# Designing a minibinder for a Bacillales DUF3006 domain-containing protein

Target sequence: MRTMTKGQRYTLDRIDDGFYVFLYYENEQKELVIPVTELSAELTEGDVVELFIEDAHYKVRILQEETKDLQKKVENLLEKLKNKK

Starting binder, 78 residues: MDEDAKELIKILKKNRVFRRRFREFLEIFFSEKEVDDIFKQIDKGNVEKLLDALKYILENERKSELDKFIKKFAKRVN

Predicted complex (target, then binder):
Amino acid sequence: MRTMTKGQRYTLDRIDDGFYVFLYYENEQKELVIPVTELSAELTEGDVVELFIEDAHYKVRILQEETKDLQKKVENLLEKLKNKK
Amino acid sequence: MDEDAKELIKILKKNRVFRRRFREFLEIFFSEKEVDDIFKQIDKGNVEKLLDALKYILENERKSELDKFIKKFAKRVN
Repeated sequence: MRTMTKGQRYTLDRIDDGFYVFLYYENEQKELVIPVTELSAELTEGDVVELFIEDAHYKVRILQEETKDLQKKVENLLEKLKNKK
Repeated sequence: MDEDAKELIKILKKNRVFRRRFREFLEIFFSEKEVDDIFKQIDKGNVEKLLDALKYILENERKSELDKFIKKFAKRVN
């Protein structure tokens, strides 16, 4: 169903012994493990990304808005809870 | 009852990265067994247990530690 120009969304869970461990965005029970040497990108845990597979190579794009939306939502919730009696 | 706490529980149940970071934060103040119980109750939707844990932290360790966690979690590349 996907075209070659549209990737699946993932969240970077951790970097483990030279491997990126991604979680499927829609189902974080599923993992995708990729050697760090197969991606030419600088990623931070919690980044929401799109991954593309082109000719057996991985390409990655960081989804800045999705990444920031969660961070802001959590910040707002915790600030509200901090100030409750 | 507390809509902000309910929403935080939804995020803690769904988002594994935040869940791990929040567990690490709680482990500063509680034993591993206590944190396990807190998360068991969170998974059951127990808002009161979450709020009790946060109140304990604010009373005993200064709100500066919670402020640090909020800033650390929110502090990503802008």

The site on this DUF3006 domain-containing protein has two parts. A target helix presents Leu70, Val74, Leu77, Leu78 and Leu81 among lysines and glutamates, and faces binder helices 1, 4 and 5. Nearby target strands and loops present Asp13, Leu23, Glu28, Glu31 and Glu45 to binder helix 2.

All structures and outcomes here come from a structural model and, however plausible, are unverified by measurement. Every replacement is in the binder, and each variant is compared with the working design, the best one so far.

## Helix 4 and the approach to helix 2

Problem. Leu51, in helix 4, only grazes the target's Leu81. What does Leu51Phe do?

Solution. It is predicted to destabilize the complex greatly and is dropped. Phe51 merely brushes the target's Lys85. The ring may fit poorly within the binder, though the contacts cannot show this.

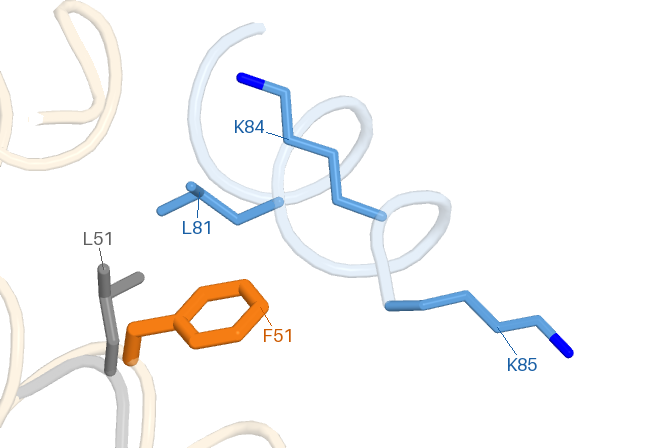
Leu51Phe, with the old side chain in gray, the new one in orange, and target Leu81, Lys84 and Lys85 in blue. Throughout, dashed lines are the polar contacts of just the one model drawn; a bond that most other predictions lack is treated as absent in the text.

Problem. Asn15, in the loop before helix 2, lightly touches the target's Glu28 and Leu70. How does Asn15His fare?

Solution. The calculation favors it, and it becomes the working design. His15 packs against target Leu70, as binder Ile11 now does too. A flat ring probably covers this leucine better than a small polar amide.

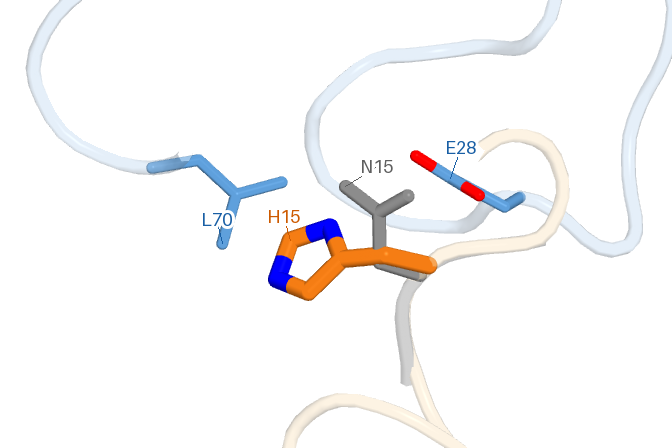
Asn15His beside target Glu28 and Leu70.

Problem. Arg16, in helix 2, lies against target Leu23 and Glu28, hydrogen-bonds with Glu28 and forms a salt bridge with Glu31, despite the target's positive Arg14 nearby. What follows from Arg16Lys?

Solution. The variant is predicted to bind more weakly, so arginine stays. Lys16 keeps the packing and hydrogen bonds but loses the salt bridge. Arginine's longer reach and broad guanidinium group probably suit Glu31 better.

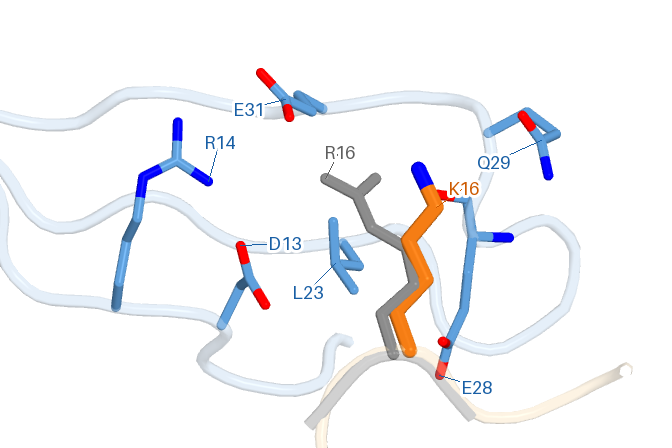
Arg16Lys among target Arg14, Leu23, Glu28 and Glu31.

## Helices 4 and 5

Problem. Phe73, in helix 5, rests on the target's Gln71 and Val74. What is the effect of Phe73Val?

Solution. It is predicted to stabilize the complex and joins His15 in the working design. Val73 keeps the same partners, so the contacts leave the gain unexplained. A compact side chain may let the helices settle together more easily.

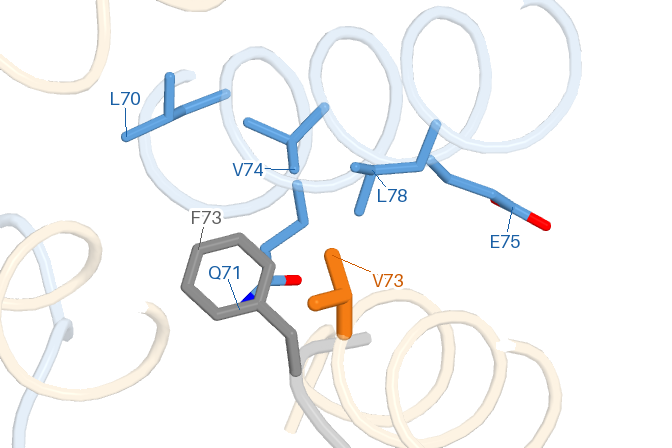
Phe73Val facing target Gln71 and Val74.

Problem. Lys55, in helix 4, has no lasting contact with the target. Does Lys55Gln matter?

Solution. The prediction is essentially unchanged, and lysine stays. Gln55 also remains clear of the target, suggesting that this charge contributes little.

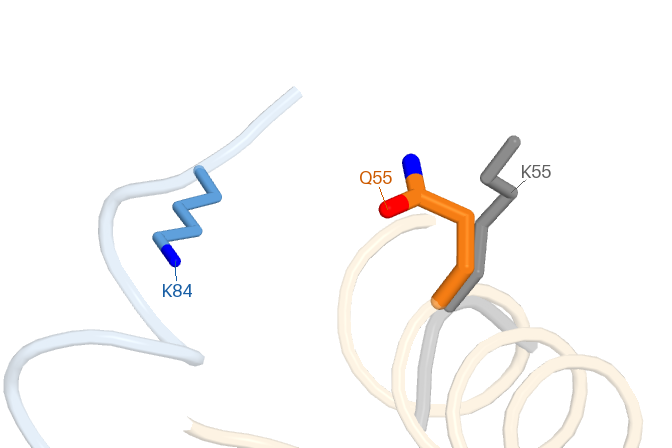
Lys55Gln with target Lys84.

Problem. Ala74, in helix 5, packs against the target's Glu75. What happens with Ala74Gly?

Solution. The calculation has no real preference, and alanine stays. Gly74 just brushes target Gln71, while binder Arg76 picks up packing with target Thr44 and a salt bridge with Asp47. These gains may offset the lost methyl group.

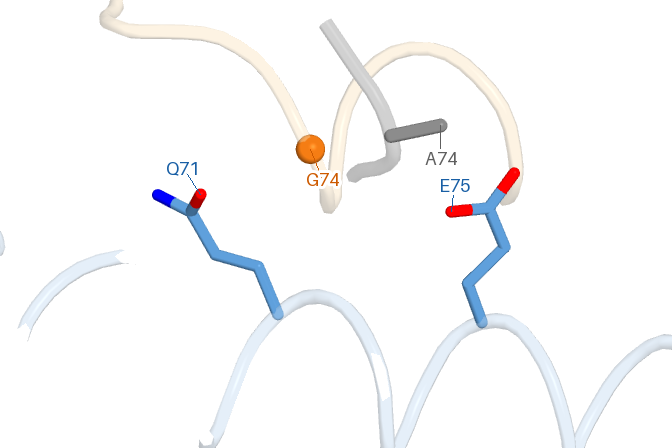
Ala74Gly near target Gln71 and Glu75.

Problem. With His15 and Val73 in place, Leu51 still grazes target Leu81. How does Leu51Phe fare in this setting?

Solution. It is again disfavored, though less severely, and is set aside. Phe51 finds no stable target contact. Binder Arg76 pairs with target Asp47, but binder Val73 loses target Gln71. The extra bulk apparently buys no useful packing.

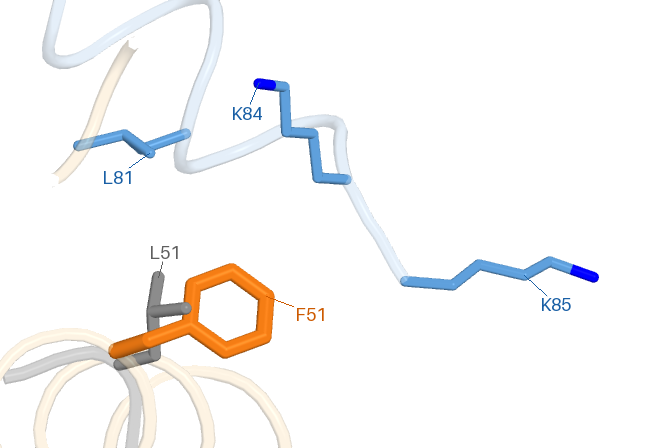
Leu51Phe with target Leu81, Lys84 and Lys85.

## Helix 2 and the helical face beside it

Problem. Val17, in helix 2, sits on target Asp13 and Gly46. Leu58, in helix 4, meets target Lys82, and the binder's loop residue Val77 has no regular partner. What do Val17His, Leu58Tyr and Val77Asn do together?

Solution. The variant is predicted to bind much more weakly and is discarded. His17 hydrogen-bonds to the backbone of target Asp13 and Gly46 and also packs on Glu45. Tyr58 retains target Lys82, Asn77 stays free, and binder Ile11 loses target Leu70. New hydrogen bonds evidently do not guarantee improvement, but no single replacement can be blamed.

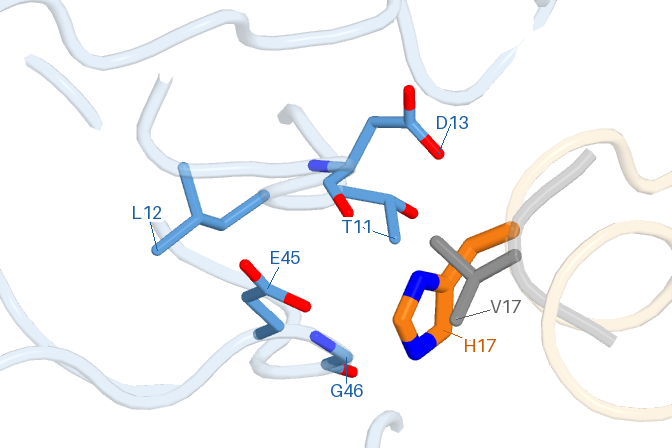
Val17His against target Asp13, Glu45 and Gly46.

Problem. Arg16 still engages target Leu23, Glu28 and Glu31. What does Arg16Lys do now that Val73 is present?

Solution. Once more it is predicted to destabilize the complex, and arginine stays. The bridge to target Glu31 disappears again, although binder Arg76 gains one with target Asp47. The repetition supports the inference that positive charge alone is insufficient at position 16.

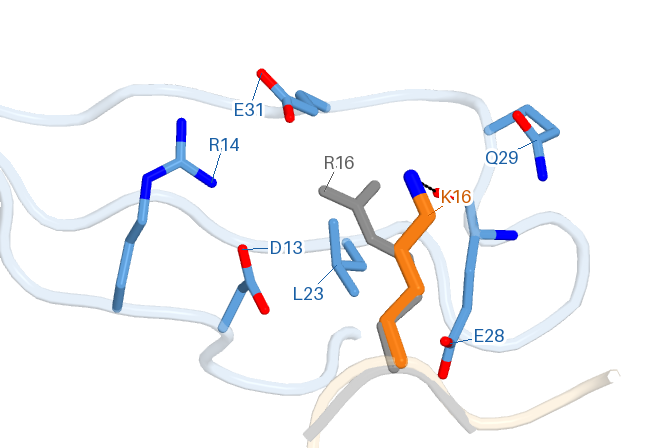
Arg16Lys with target Leu23, Glu28 and Glu31.

Problem. Arg16 bridges to target Glu31. In helix 5, Phe69 covers target Leu78, and Ile70 lies against target Glu75, Leu78 and Glu79. What comes of combining Arg16Phe, Phe69Leu and Ile70Phe?

Solution. The calculation strongly disfavors the set, which is dropped. The model cannot place this binder reliably, so its contacts are unknown. Phenylalanine cannot form a salt bridge, and the other replacements reshape the surface facing Leu78; either could contribute.

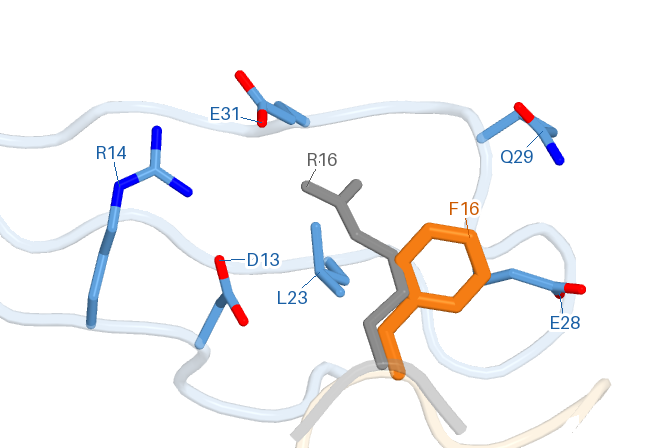
Arg16Phe with target Leu23, Glu28 and Glu31.

Problem. Asp67, in helix 5, forms a salt bridge with target Lys82. What does Asp67Pro do?

Solution. It is predicted to destabilize the complex severely and is not kept. No trustworthy binding arrangement emerges. Proline removes the charge and lacks the backbone NH used in helical hydrogen bonding, so it may harm both the salt bridge and the helix.

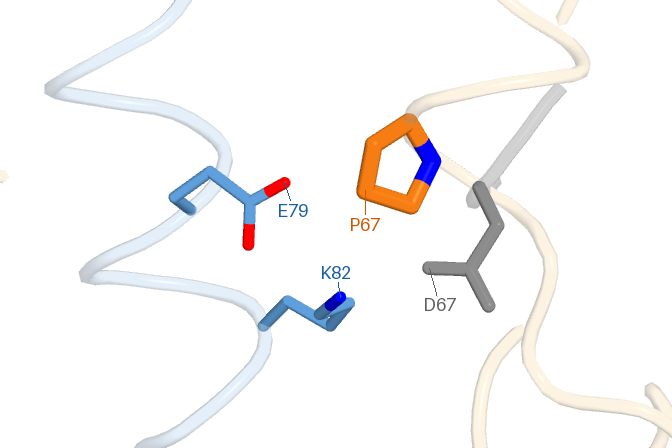
Asp67Pro, overlaid on the earlier design's pose, with target Glu79 and Lys82.

Problem. Glu7, in helix 1, packs on target Lys73 and Leu77 and pairs with that lysine's charge. In helix 2, Arg16 bridges to target Glu31, and Phe18 touches target Val74. How do Glu7Leu, Arg16Lys and Phe18Tyr fare together?

Solution. Weaker binding is predicted, and the working design stands. Leu7 keeps only target Leu77, and Lys16 again misses Glu31. Tyr18 adds target Leu70 and Gln71, while binder Ile11 loses Leu70. Since Arg16Lys is disfavored alone, it could account for the decline, leaving the other replacements' effects uncertain.

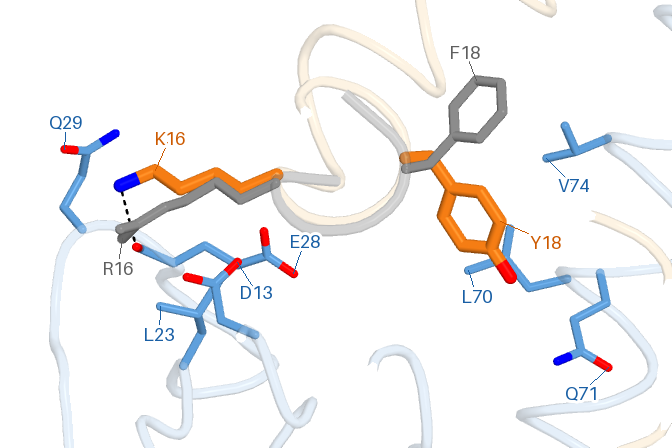
Arg16Lys and Phe18Tyr with target Leu23, Glu28, Leu70, Gln71 and Val74.

Problem. Arg20, in helix 2, forms salt bridges with target Asp13 and Glu45 and hydrogen-bonds to the Asp13 backbone. Ile70 meets target Glu75, Leu78 and Glu79, while the binder's terminal Asn78 has no settled contact. What results from Arg20Ile, Ile70Leu and Asn78Asp?

Solution. The combination is heavily disfavored and is discarded, with no dependable pose to inspect. Putting a hydrocarbon in place of arginine beside acidic residues is a plausible cause, but this variant does not isolate it.

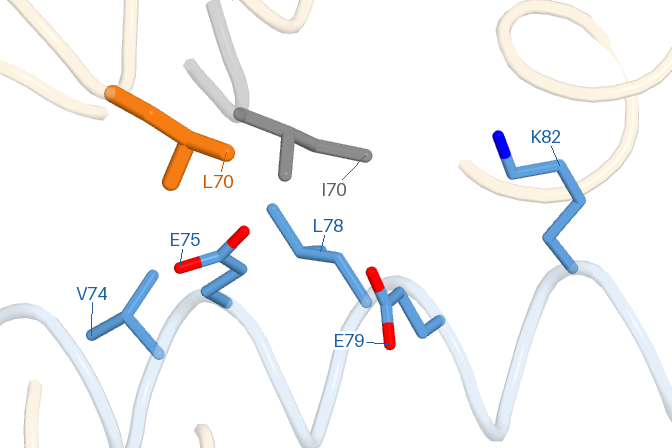
Ile70Leu facing target Glu75, Leu78 and Glu79.

Problem. Phe69 packs against the target's Leu78. What does Phe69Val do on its own?

Solution. The variant is predicted to bind far more weakly, so phenylalanine stays. Val69 no longer holds a target contact. Binder Val73 loses target Gln71 and Val74, and binder Ile11 loses target Leu70. Binder Phe18 gains target Leu70 and Gln71, and binder Asp4 pairs with target Lys80, without rescuing the result. Valine is probably too short to reach Leu78, so the surrounding packing shifts. The same replacement is favored at position 73, which shows how much location matters.

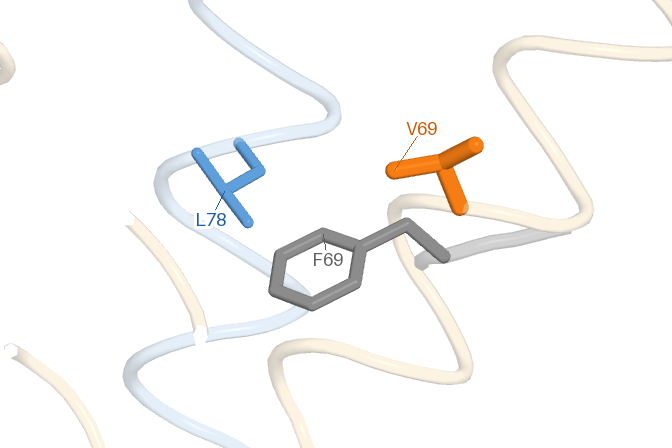
Phe69Val opposite target Leu78.

## The rim of the interface

Problem. Arg21, in helix 2, hydrogen-bonds to the backbone of target Glu45. What is the effect of Arg21Gln?

Solution. Predicted stability hardly moves, and arginine is retained. Gln21 has no persistent target contact, and binder Val73 loses target Gln71. Both interactions seem dispensable.

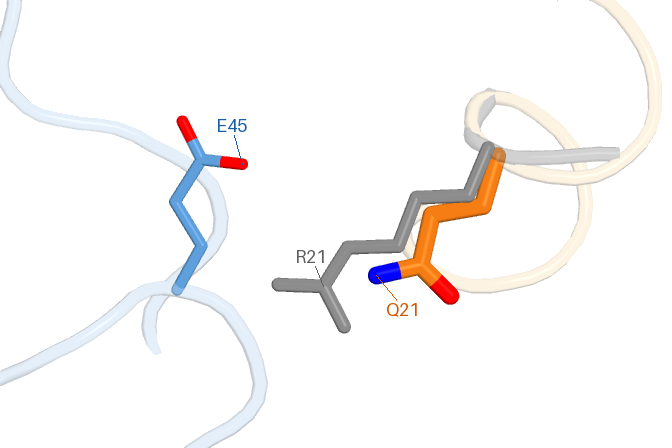
Arg21Gln near target Glu45.

Problem. The binder's Lys14, at the end of helix 1, just brushes target Glu28. How does Lys14Pro fare?

Solution. The calculation strongly disfavors it and yields no reliable pose, so it is dropped. With so little contact to lose, the likely cause is a distorted backbone leading into His15 and Arg16.

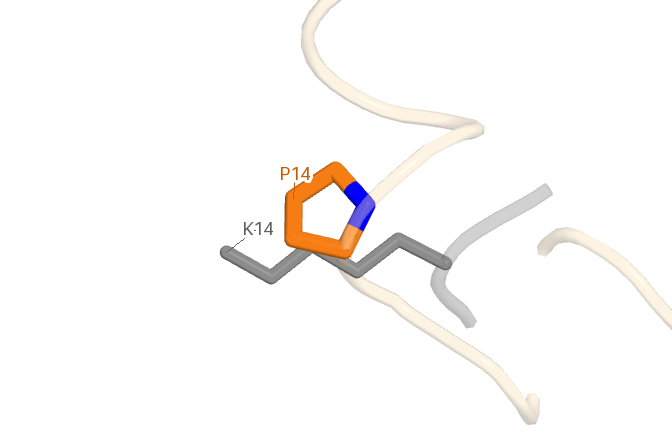
Lys14Pro, with no target residue close enough to be drawn.

Problem. Starting from that same light contact with target Glu28, what does Lys14Arg do?

Solution. It is neutral in the calculation, and lysine stays. The new arginine only skims target Tyr25, Glu26 and Glu28. This position seems to tolerate either long, helix-compatible side chain without gaining a firm contact.

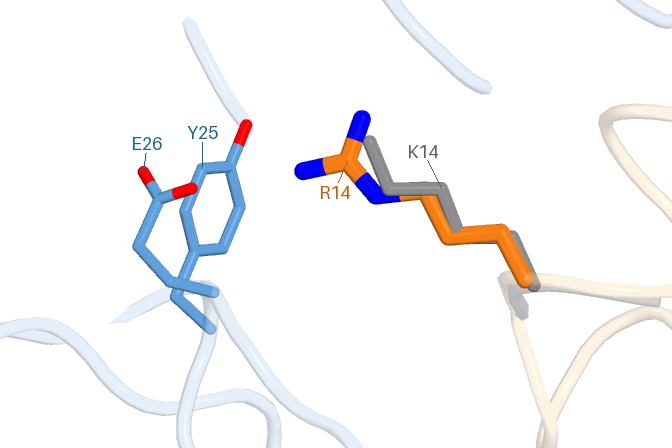
Lys14Arg near target Tyr25 and Glu26.

Problem. Ile38, in helix 3, and the binder's loop residues Lys63 and Lys75 all lack sustained target contacts. What do Ile38Val, Lys63Glu and Lys75Gly do together?

Solution. They are predicted to stabilize the complex, and all three enter the working design. Val38 and Glu63 stay off the target, Gly75 grazes target Gln71, and binder Val73 loses its packing on that glutamine. These contacts do not explain the gain. Altered overall charge or backbone freedom may help, but the credit belongs to the set.

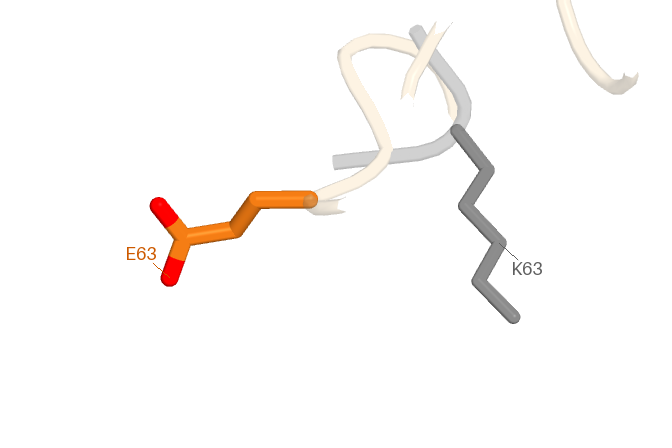
Lys63Glu, with the old binder overlaid on the new pose and no target residue near enough to be drawn.

Problem. Leu66, early in helix 5, lies against target Lys82. What follows from Leu66Pro?

Solution. Binding is predicted to weaken, and leucine stays. Pro66 still touches target Lys82, which binder Ile70 now reaches too. Binder Arg16 gains a salt bridge with target Asp13 and binder Phe18 meets target Leu70, but binder Val73 loses target Val74. Proline may shift helix 5 into a poorer fit.

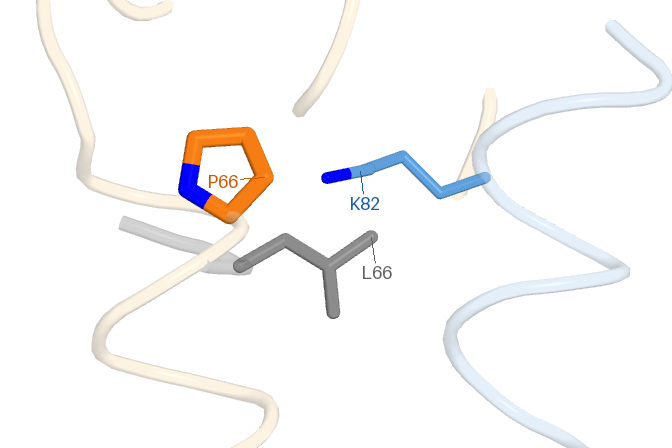
Leu66Pro beside target Lys82.

## The whole interface

The best design overall carries Asn15His, Ile38Val, Lys63Glu, Phe73Val and Lys75Gly. The calculation favors it over the starting binder by a large margin and models its interface with confidence.

Final binder: MDEDAKELIKILKKHRVFRRRFREFLEIFFSEKEVDDVFKQIDKGNVEKLLDALKYILENERESELDKFIKKVAGRVN

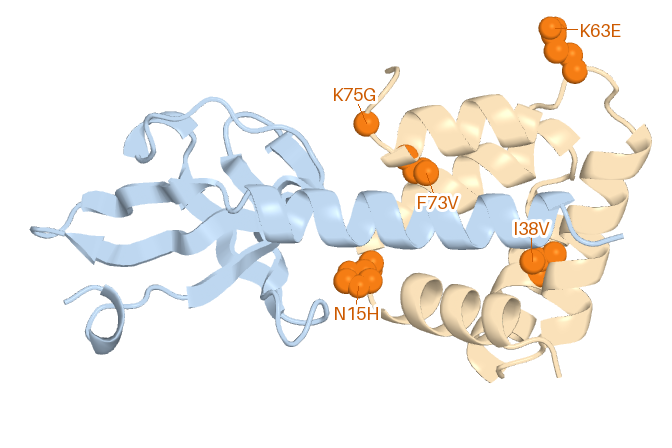
The final complex, with the target in pale blue, the binder in pale orange, and side chains that differ from the start as orange spheres.

Along the target helix, the predictions favor nonpolar side chains sized to their positions: a large Phe69 against target Leu78, a compact Val73 against target Val74, and the His15 ring over target Leu70. Binder Leu8, Ile11, Phe18 and Ile70 complete this surface, though none is tested alone.

At the target's strands and loops, the predictions favor arginine over lysine at position 16, probably because it reaches target Glu31. Binder Arg20 complements target Asp13 and Glu45, though its importance is less certain. Acidic binder residues meet the lysines of the target's helical segment: Asp2 and Asp4 pair with Lys84, Glu7 with Lys73, and Asp67 with Lys82.

Binder positions 14, 21, 55 and 74 each accept a modest replacement with little predicted effect. The calculation argues against phenylalanine at 51, valine at 69, and proline at 14, 66 or 67. Overall, it favors intact helices, closely fitted packing along the target's leucines, and charged side chains long enough to reach their partners.